The binder covers a mostly greasy face of a HesB family protein from Clostridiaceae. One side of this face is a helix offering phenylalanines and a leucine. Beside it run strands rich in valine, leucine and methionine, and around the rim lie polar loops, two arginines and an aspartate. HesB-type proteins are generally associated with iron–sulfur cluster assembly. The structures described here are computer models, and the verdicts on binding are likewise computed estimates of interface quality, with no laboratory measurement behind either.

Target sequence: METTKKEVLTLSEGAYNEFKSFLASNNVTDSNIRISLAGYACSGPRFGLMVDAPGAEDLVATVNDINFIVEKNLYEEFEGFQILSSEENFGQGMVLRPNKVDDSAGGCSSCSGC

Starting binder sequence: GKYRISEKIFRNFLRTLRKVLERLKRRLDKGDEDTATVFVLMFLYDDDDGVLLIAVTVTLRKGTDDVDEVLRKVKRKFREKIEEIQRRQ

Backbone model:
């Protein structure tokens, strides 16, 4: 069964509710939220979110009333994303993570370029 | 540890935001609306794997605001929120 490989973004009901509450707290009424690469830190890539509209080179993942926008090149690099609630992240705060983990390519080498 | 944002990461993020703002400005200039809302979120990490989600909202006004001014507002608001959070922690 091959029904799960096209997910651009996944999040639990709890994560969605927390994210939705966060948007409401900030008076955000636009439902189009772009995921964007901010850069790389020693511990991995960093992302940000911003209001935008989808274009021809974007994938859109709709979760209830929110449209998450991811550029195709970004999806190809990270193979989708997850939003975890604070509870799912062990009380460490709500977080967005890429699905692709490339730790094996770096091995145990020292972190160069960080 | 304190929550910090790498200046390089922040600058790269603002460059992407500039492109989005330029697109938003063009749509605003062509449309019937006088304002557009700019909403930006960023994840901050500390050395202890703590994560904070910081949001900034600014208004882009037709005929009044330019992209550079809005970017300065976003940058200022982010730094103010980070400082406030660090002061409470």

The binder, a minibinder of 89 residues, meets the target with its first helix and two strands. In helix 1, I9 and F13 lie over the target's A38 region, T16, L17 and V20 reach M50, and R23 forms a salt bridge with D52 while sitting close to the like-charged R34. In strand 1, F39, L41, F43 and Y45 face the target, with F39 and L41 also pairing backbone to backbone with V51 and L49. Strand 2 adds G50, V51, L53, A55 and T57. Each round below is compared with the baseline, meaning the best design so far.

Round 1 makes the substitution F39→N in strand 1. F39 lies against the target's L23, N26, V28 and V51, and its backbone hydrogen-bonds with that of V51. The predicted outcome of F39→N is a large gain in binding to the target, and the design becomes the new baseline. N39 keeps V28, V51 and the backbone pairing but gives up L23 and N26, while the binder's L53 picks up F19. Fewer contacts do not explain a gain; perhaps the smaller side chain simply sits more easily here.

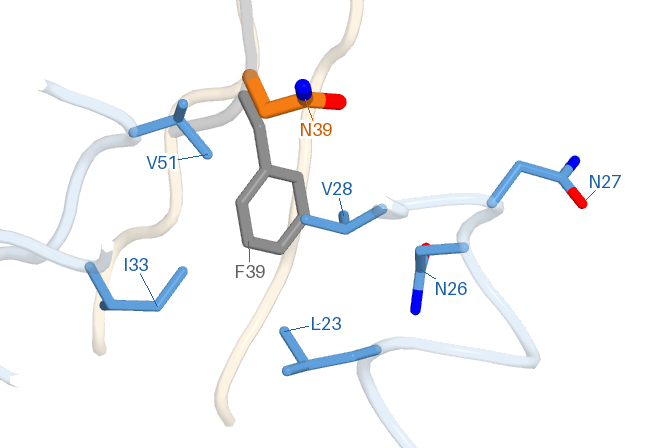
F39→N in the binder, with the old side chain in gray, the new one in orange and target residues L23, N26, N27, V28, I33 and V51 in blue. These views use one predicted model apiece and draw its polar contacts as dashes; the text goes by what most predictions agree on, which may be fewer bonds.

Round 2 makes V40→L, next door in strand 1, where V40 only grazes the target's L49 and M50. Where V40→L is made, this binder's predicted affinity slips, and the baseline stands. L40 touches the same two residues just as lightly. Elsewhere the side chain of N12 gains a hydrogen bond to the backbone of A38, but L17 loses M50 and the backbone of G50 loses its hydrogen bond to Q92. The bulkier leucine may disturb its surroundings more than it helps.

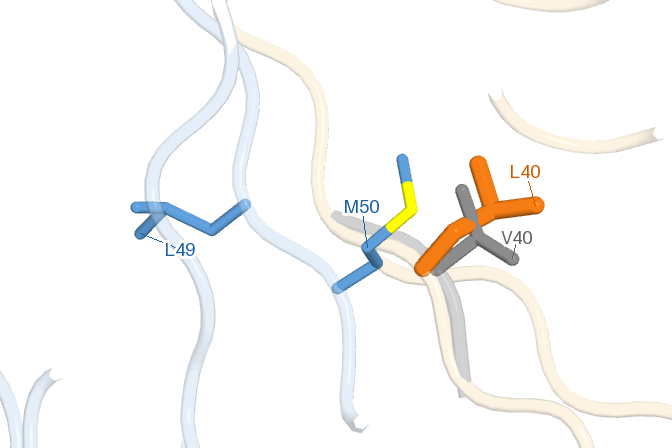
V40→L in the binder, beside target residues L49 and M50.

Round 3 joins R23→Y + N39→Q + F43→V. R23 has its salt bridge with D52 and its uneasy closeness to R34; N39 touches V28 and V51 and pairs with the V51 backbone; F43 covers the target's L49, V95 and L96. Our model suggests that the trio strongly hinders recognition of the target, so the baseline is kept. The modelled complex is too uncertain for any new contacts to be read. The set removes both a charge and an aromatic ring, but nothing here separates the three effects.

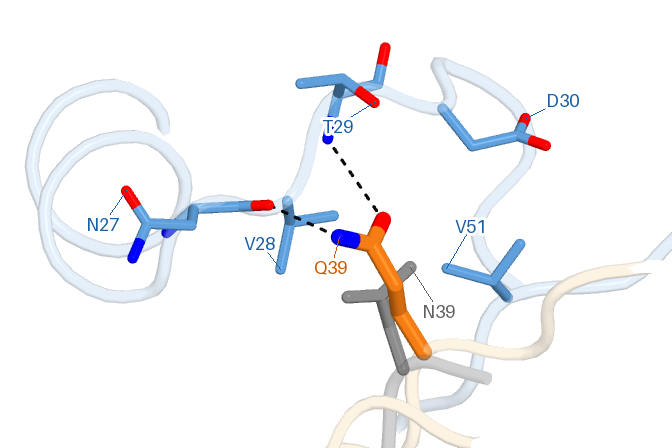
N39→Q in the binder, near target residues N27, V28, T29, D30 and V51.

Round 4 makes L41→E in the middle of strand 1. L41 nestles among the target's F19, F22 and L49 and shares a backbone hydrogen bond with L49. After L41→E, the binder likely binds far more loosely, and the baseline is unchanged. No reliable placement emerges for the new side chain. The probable reason is charge: glutamate is poorly suited to a pocket lined by two phenylalanines and a leucine.

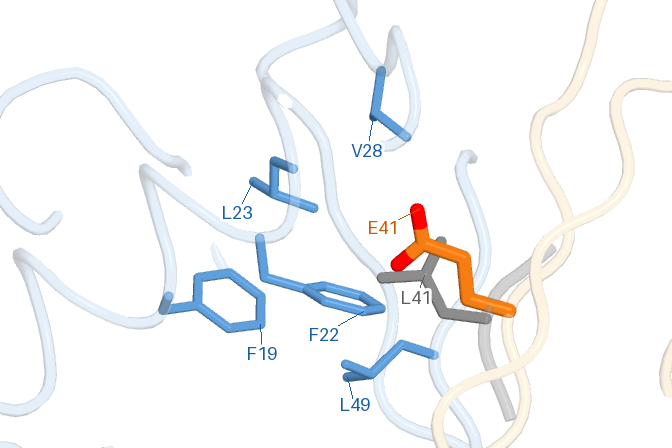
L41→E in the binder, near target residues F19, F22, L23, V28 and L49.

Round 5 makes D48→I in the loop between the strands, where D48 is only loosely near the target's Q92. Introduce D48→I and what you get is no predicted shift in binding; the baseline stays. I48 has no lasting contact with the target, although the neighbouring D49 now rests against Q92. A side chain with so little to do at the interface probably has little to lose.

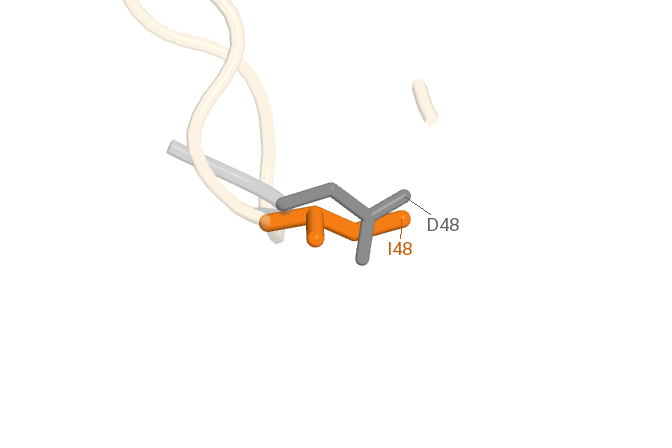
D48→I in the binder, with no target residue close enough to be drawn.

Round 6 joins F43→V + Y45→F + D49→G. F43 covers L49, V95 and L96, Y45 lies along the target's R46, and D49 skims Q92. The predicted outcome of this combination is a large loss of binding to the target, and it is not carried forward. Again the modelled interface is too unsure to give contacts. Valine offers much less surface than phenylalanine, which may matter, but the three changes cannot be told apart.

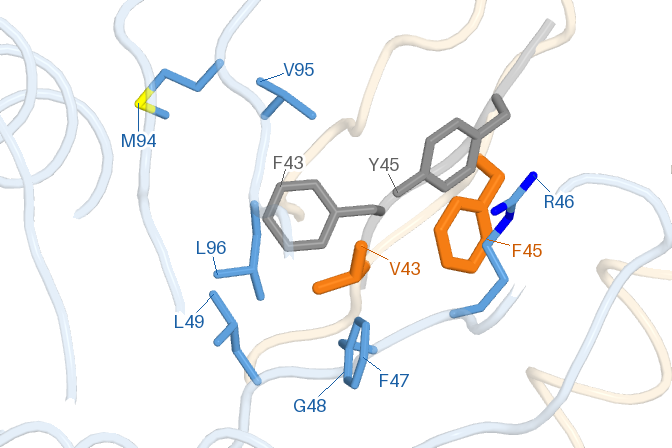
F43→V + Y45→F in the binder, near target residues R46, F47, G48, L49, M94, V95 and L96.

Round 7 returns to the same strand position with F43→W alone; F43 still covers L49, V95 and L96. Where F43→W is made, this binder's predicted affinity climbs, and the design becomes the new baseline. W43 holds all three contacts and adds a side-chain hydrogen bond to the backbone of M94. The binder's R27 also forms a salt bridge with D52 and V51 gains G93, while L41 lets go of F19. Tryptophan plausibly suits the site because it is a large aromatic that can also hydrogen-bond.

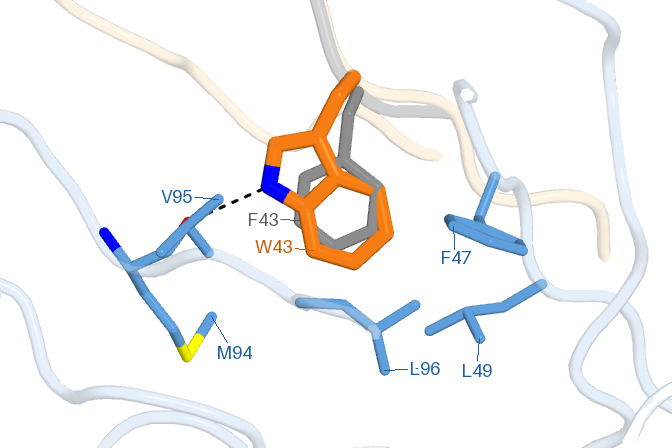
F43→W in the binder, near target residues F47, L49, M94, V95 and L96.

Round 8 makes V51→P in strand 2. V51 pairs backbone to backbone with the target's Q92 and lies against G93 and V95. Our model suggests that V51→P hinders recognition of the target, and the baseline remains. P51 still meets V95, but the pairing with Q92 and the contact with G93 are gone. Proline is a poor fit for a hydrogen-bonded strand, which is the likely reason.

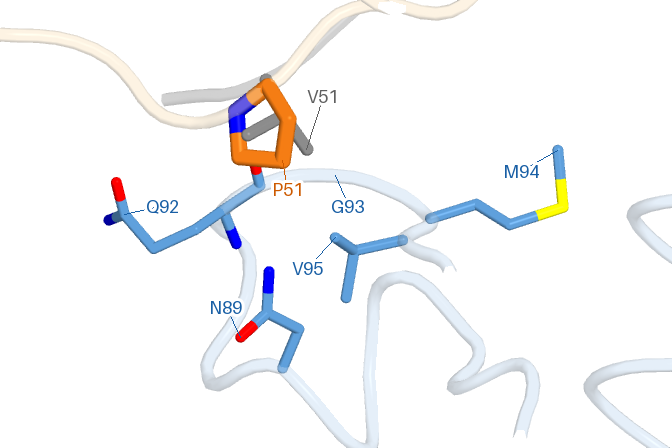
V51→P in the binder, near target residues N89, Q92, G93, M94 and V95.

Round 9 joins F13→T + I54→M + K81→R. F13, in helix 1, fills in against A38, G48 and M50; I54 brushes F22, and K81, in helix 2, brushes N26. After these substitutions, the binder likely binds much more loosely, so the baseline is kept. T13 makes only slight contact with A38 and M50, M54 still brushes F22, and R81 has no steady partner. T16 gains M50, but R27 loses its salt bridge with D52 and G50 its backbone hydrogen bond to Q92. Threonine's small, polar side chain may fill the F13 site badly, though the other two changes could contribute.

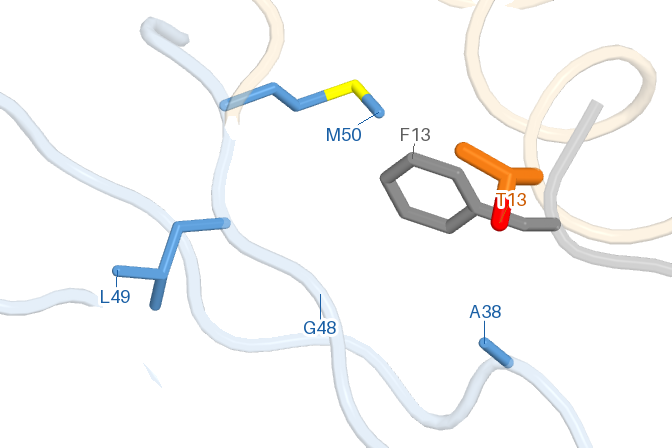
F13→T in the binder, near target residues A38, G48, L49 and M50.

Round 10 makes F13→Y by itself, with F13 again set against A38, G48 and M50. Introduce F13→Y and what you get is a predicted decline in binding, and the baseline stands. Yet Y13 keeps every one of those contacts and adds a side-chain hydrogen bond to the backbone of L49, while T16 gains M50 and W43 gains F47. The contacts therefore do not explain the decline; one possibility is that the added polar hydroxyl is costly in a greasy setting.

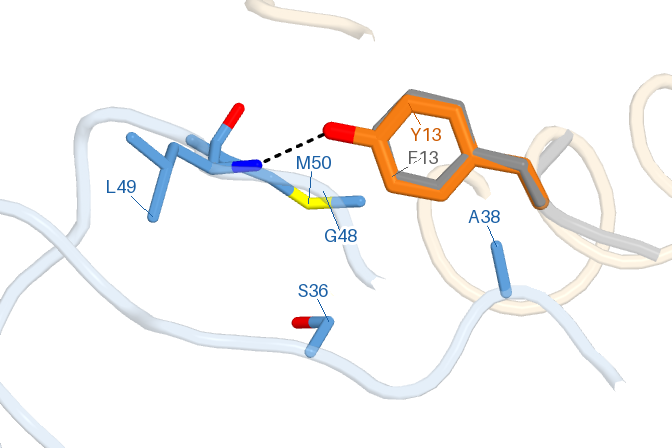
F13→Y in the binder, near target residues S36, A38, G48, L49 and M50.

Round 11 joins N12→S + F13→Y + L53→I. N12 lightly touches A38 and G39, F13 has the contacts just described, and L53 sits against F22. The predicted outcome of the trio is a large loss of binding to the target, and the baseline does not move. On paper the interface looks richer: the S12 side chain hydrogen-bonds to the backbone of A38, Y13 adds a backbone pairing with A38 to its bond with L49, and I53 reaches both F22 and M94, which V51 also meets. These contacts do not account for the result. F13→Y alone is predicted to do less harm, so the extra loss belongs to the other changes or to the mixture.

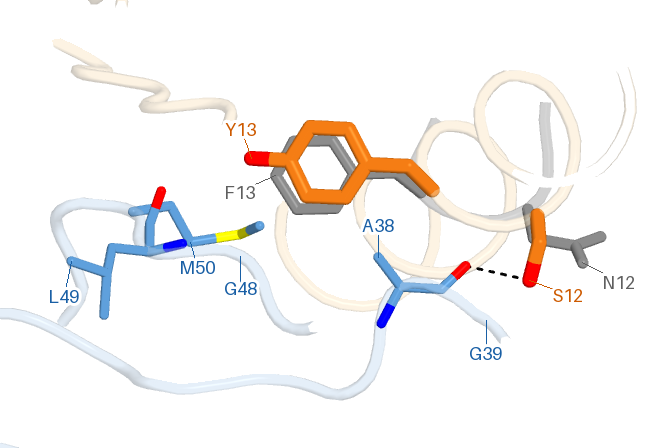
N12→S + F13→Y in the binder, near target residues A38, G39, G48, L49 and M50.

Round 12 makes D49→G at the start of strand 2, where D49 skims the target's Q92. Where D49→G is made, this binder's predicted affinity is preserved, and the baseline is retained. G49 skims Q92 in the same way. The aspartate's charge apparently contributes little at this spot.

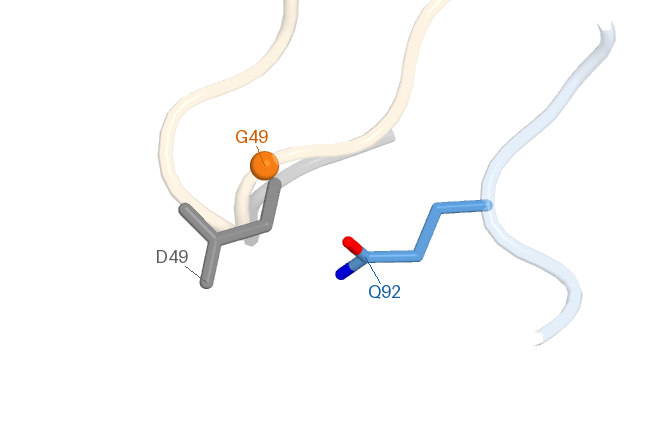
D49→G in the binder, near target residue Q92.

Round 13 joins T16→S + L41→M + D49→S. T16 lightly touches S36 and L37, L41 lies against F22 and L49 with its backbone bonded to that of L49, and D49 skims Q92. Our model suggests that the combination enhances recognition of the target, and it becomes the new baseline. M41 keeps all of L41's contacts and adds M50; S16 also brushes M50, S49 behaves like D49, and W43 now reaches F47. Methionine is greasy and flexible, which may suit this pocket, but the gain belongs to the set as a whole.

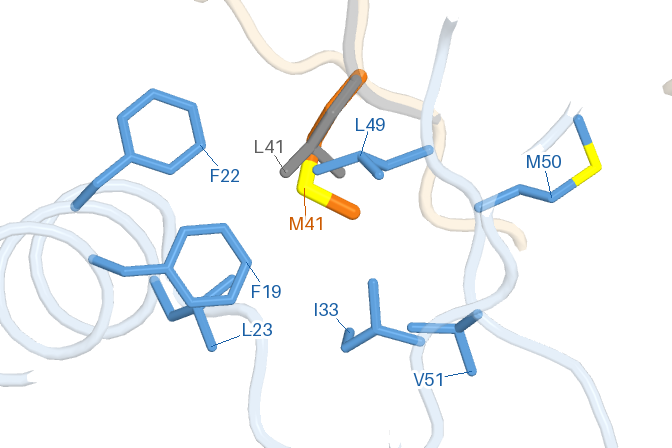
L41→M in the binder, near target residues F19, F22, L23, I33, L49, M50 and V51.

Round 14 joins R4→E + V20→P + R23→T. R4, in the leading loop, has no steady contact; V20 touches M50 and D52; R23 bridges to D52 beside R34. After these substitutions, the binder likely binds as before, and the baseline stays. E4 and T23 have no steady contacts, and P20 keeps only M50, which L21 gains and F13 loses. Losing the bridge to D52 may be offset by removing the like charge near R34.

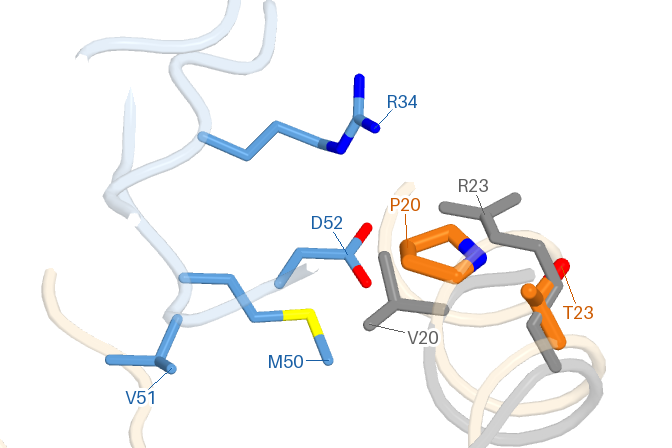
V20→P + R23→T in the binder, near target residues R34, M50, V51 and D52.

Round 15 makes F13→L, with F13 resting on A38, G48 and M50. Introduce F13→L and what you get is no predicted shift in binding; the baseline holds. L13 keeps A38 and G48 but not M50. Leucine is smaller but still greasy, which may be enough here.

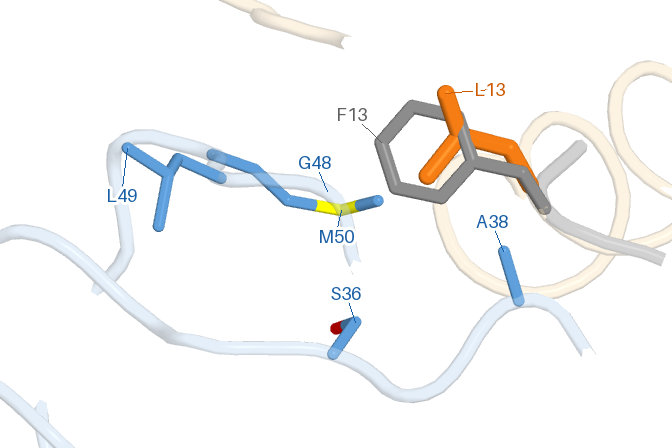
F13→L in the binder, near target residues S36, A38, G48, L49 and M50.

Round 16 makes L17→I, one helical turn further along, where L17 rests on M50. The predicted outcome of L17→I is no real change in binding to the target, and the baseline is kept. I17 still meets M50, joined there by L21 and V40, while F13 drops away from it. The two side chains are alike in size and greasiness, so the result is unsurprising.

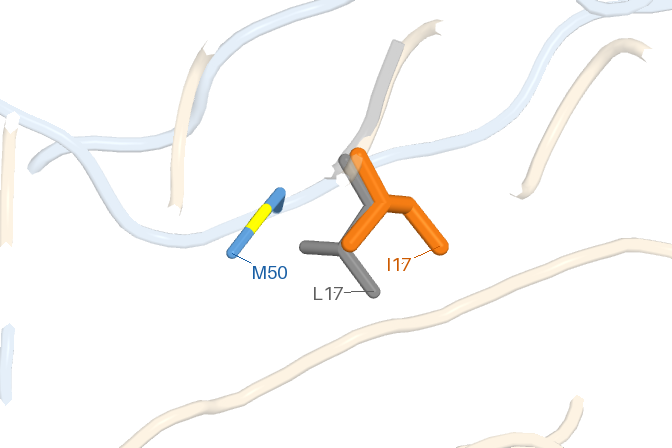
L17→I in the binder, near target residue M50.

Round 17 makes N39→I, where N39 touches V28 and V51 and pairs with the V51 backbone. Where N39→I is made, this binder's predicted affinity is preserved, and the baseline is unchanged. I39 has the same contacts and pairing, and M41 additionally meets I33. The shared backbone pairing may matter more here than the side chain's polarity.

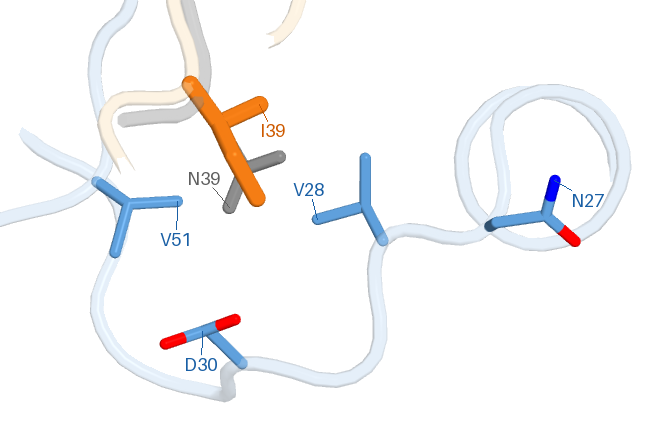
N39→I in the binder, near target residues N27, V28, D30 and V51.

The overall best is thus the round 13 design, which carries F39→N + F43→W + T16→S + L41→M + D49→S and is predicted to bind far better than the start.

Best binder sequence: GKYRISEKIFRNFLRSLRKVLERLKRRLDKGDEDTATVNVMMWLYDDDSGVLLIAVTVTLRKGTDDVDEVLRKVKRKFREKIEEIQRRQ

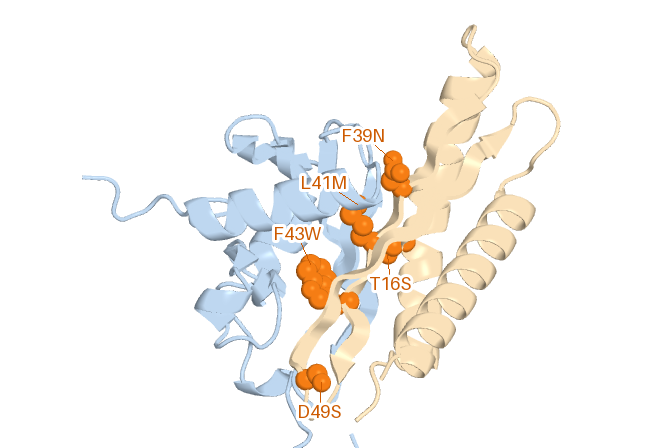
The whole final complex, with the target in pale blue, the binder in pale orange and the side chains that differ from the start as orange spheres.

Taken together, the predictions favor a binder that lays a greasy strand and helix on this target and keeps its backbone pairing intact. Position 43 favors a large aromatic, tryptophan over phenylalanine, against L49, V95 and L96; valine appears only in two failed mixtures. Position 41 needs a greasy side chain beside F22 and L49, and a negative charge is to be avoided. Methionine works there, though its own share of the gain is unknown. Position 39 accepts asparagine or isoleucine equally and disfavors phenylalanine, so its side chain seems to need modest bulk more than any particular polarity. Position 13 favors phenylalanine or leucine over A38 and G48, with tyrosine predicted to be worse and threonine doubtful. Position 17 takes leucine or isoleucine against M50. At position 51, valine is preferred and proline is best avoided, since the strand pairs there with Q92; at position 40, valine is favored over leucine. Positions 48 and 49, near the rim, tolerate change. The salt bridge from R23 to D52 looks dispensable, but only on the evidence of a mixed set. A longer list of contacts is no guarantee of a better prediction, as tyrosine at position 13 shows.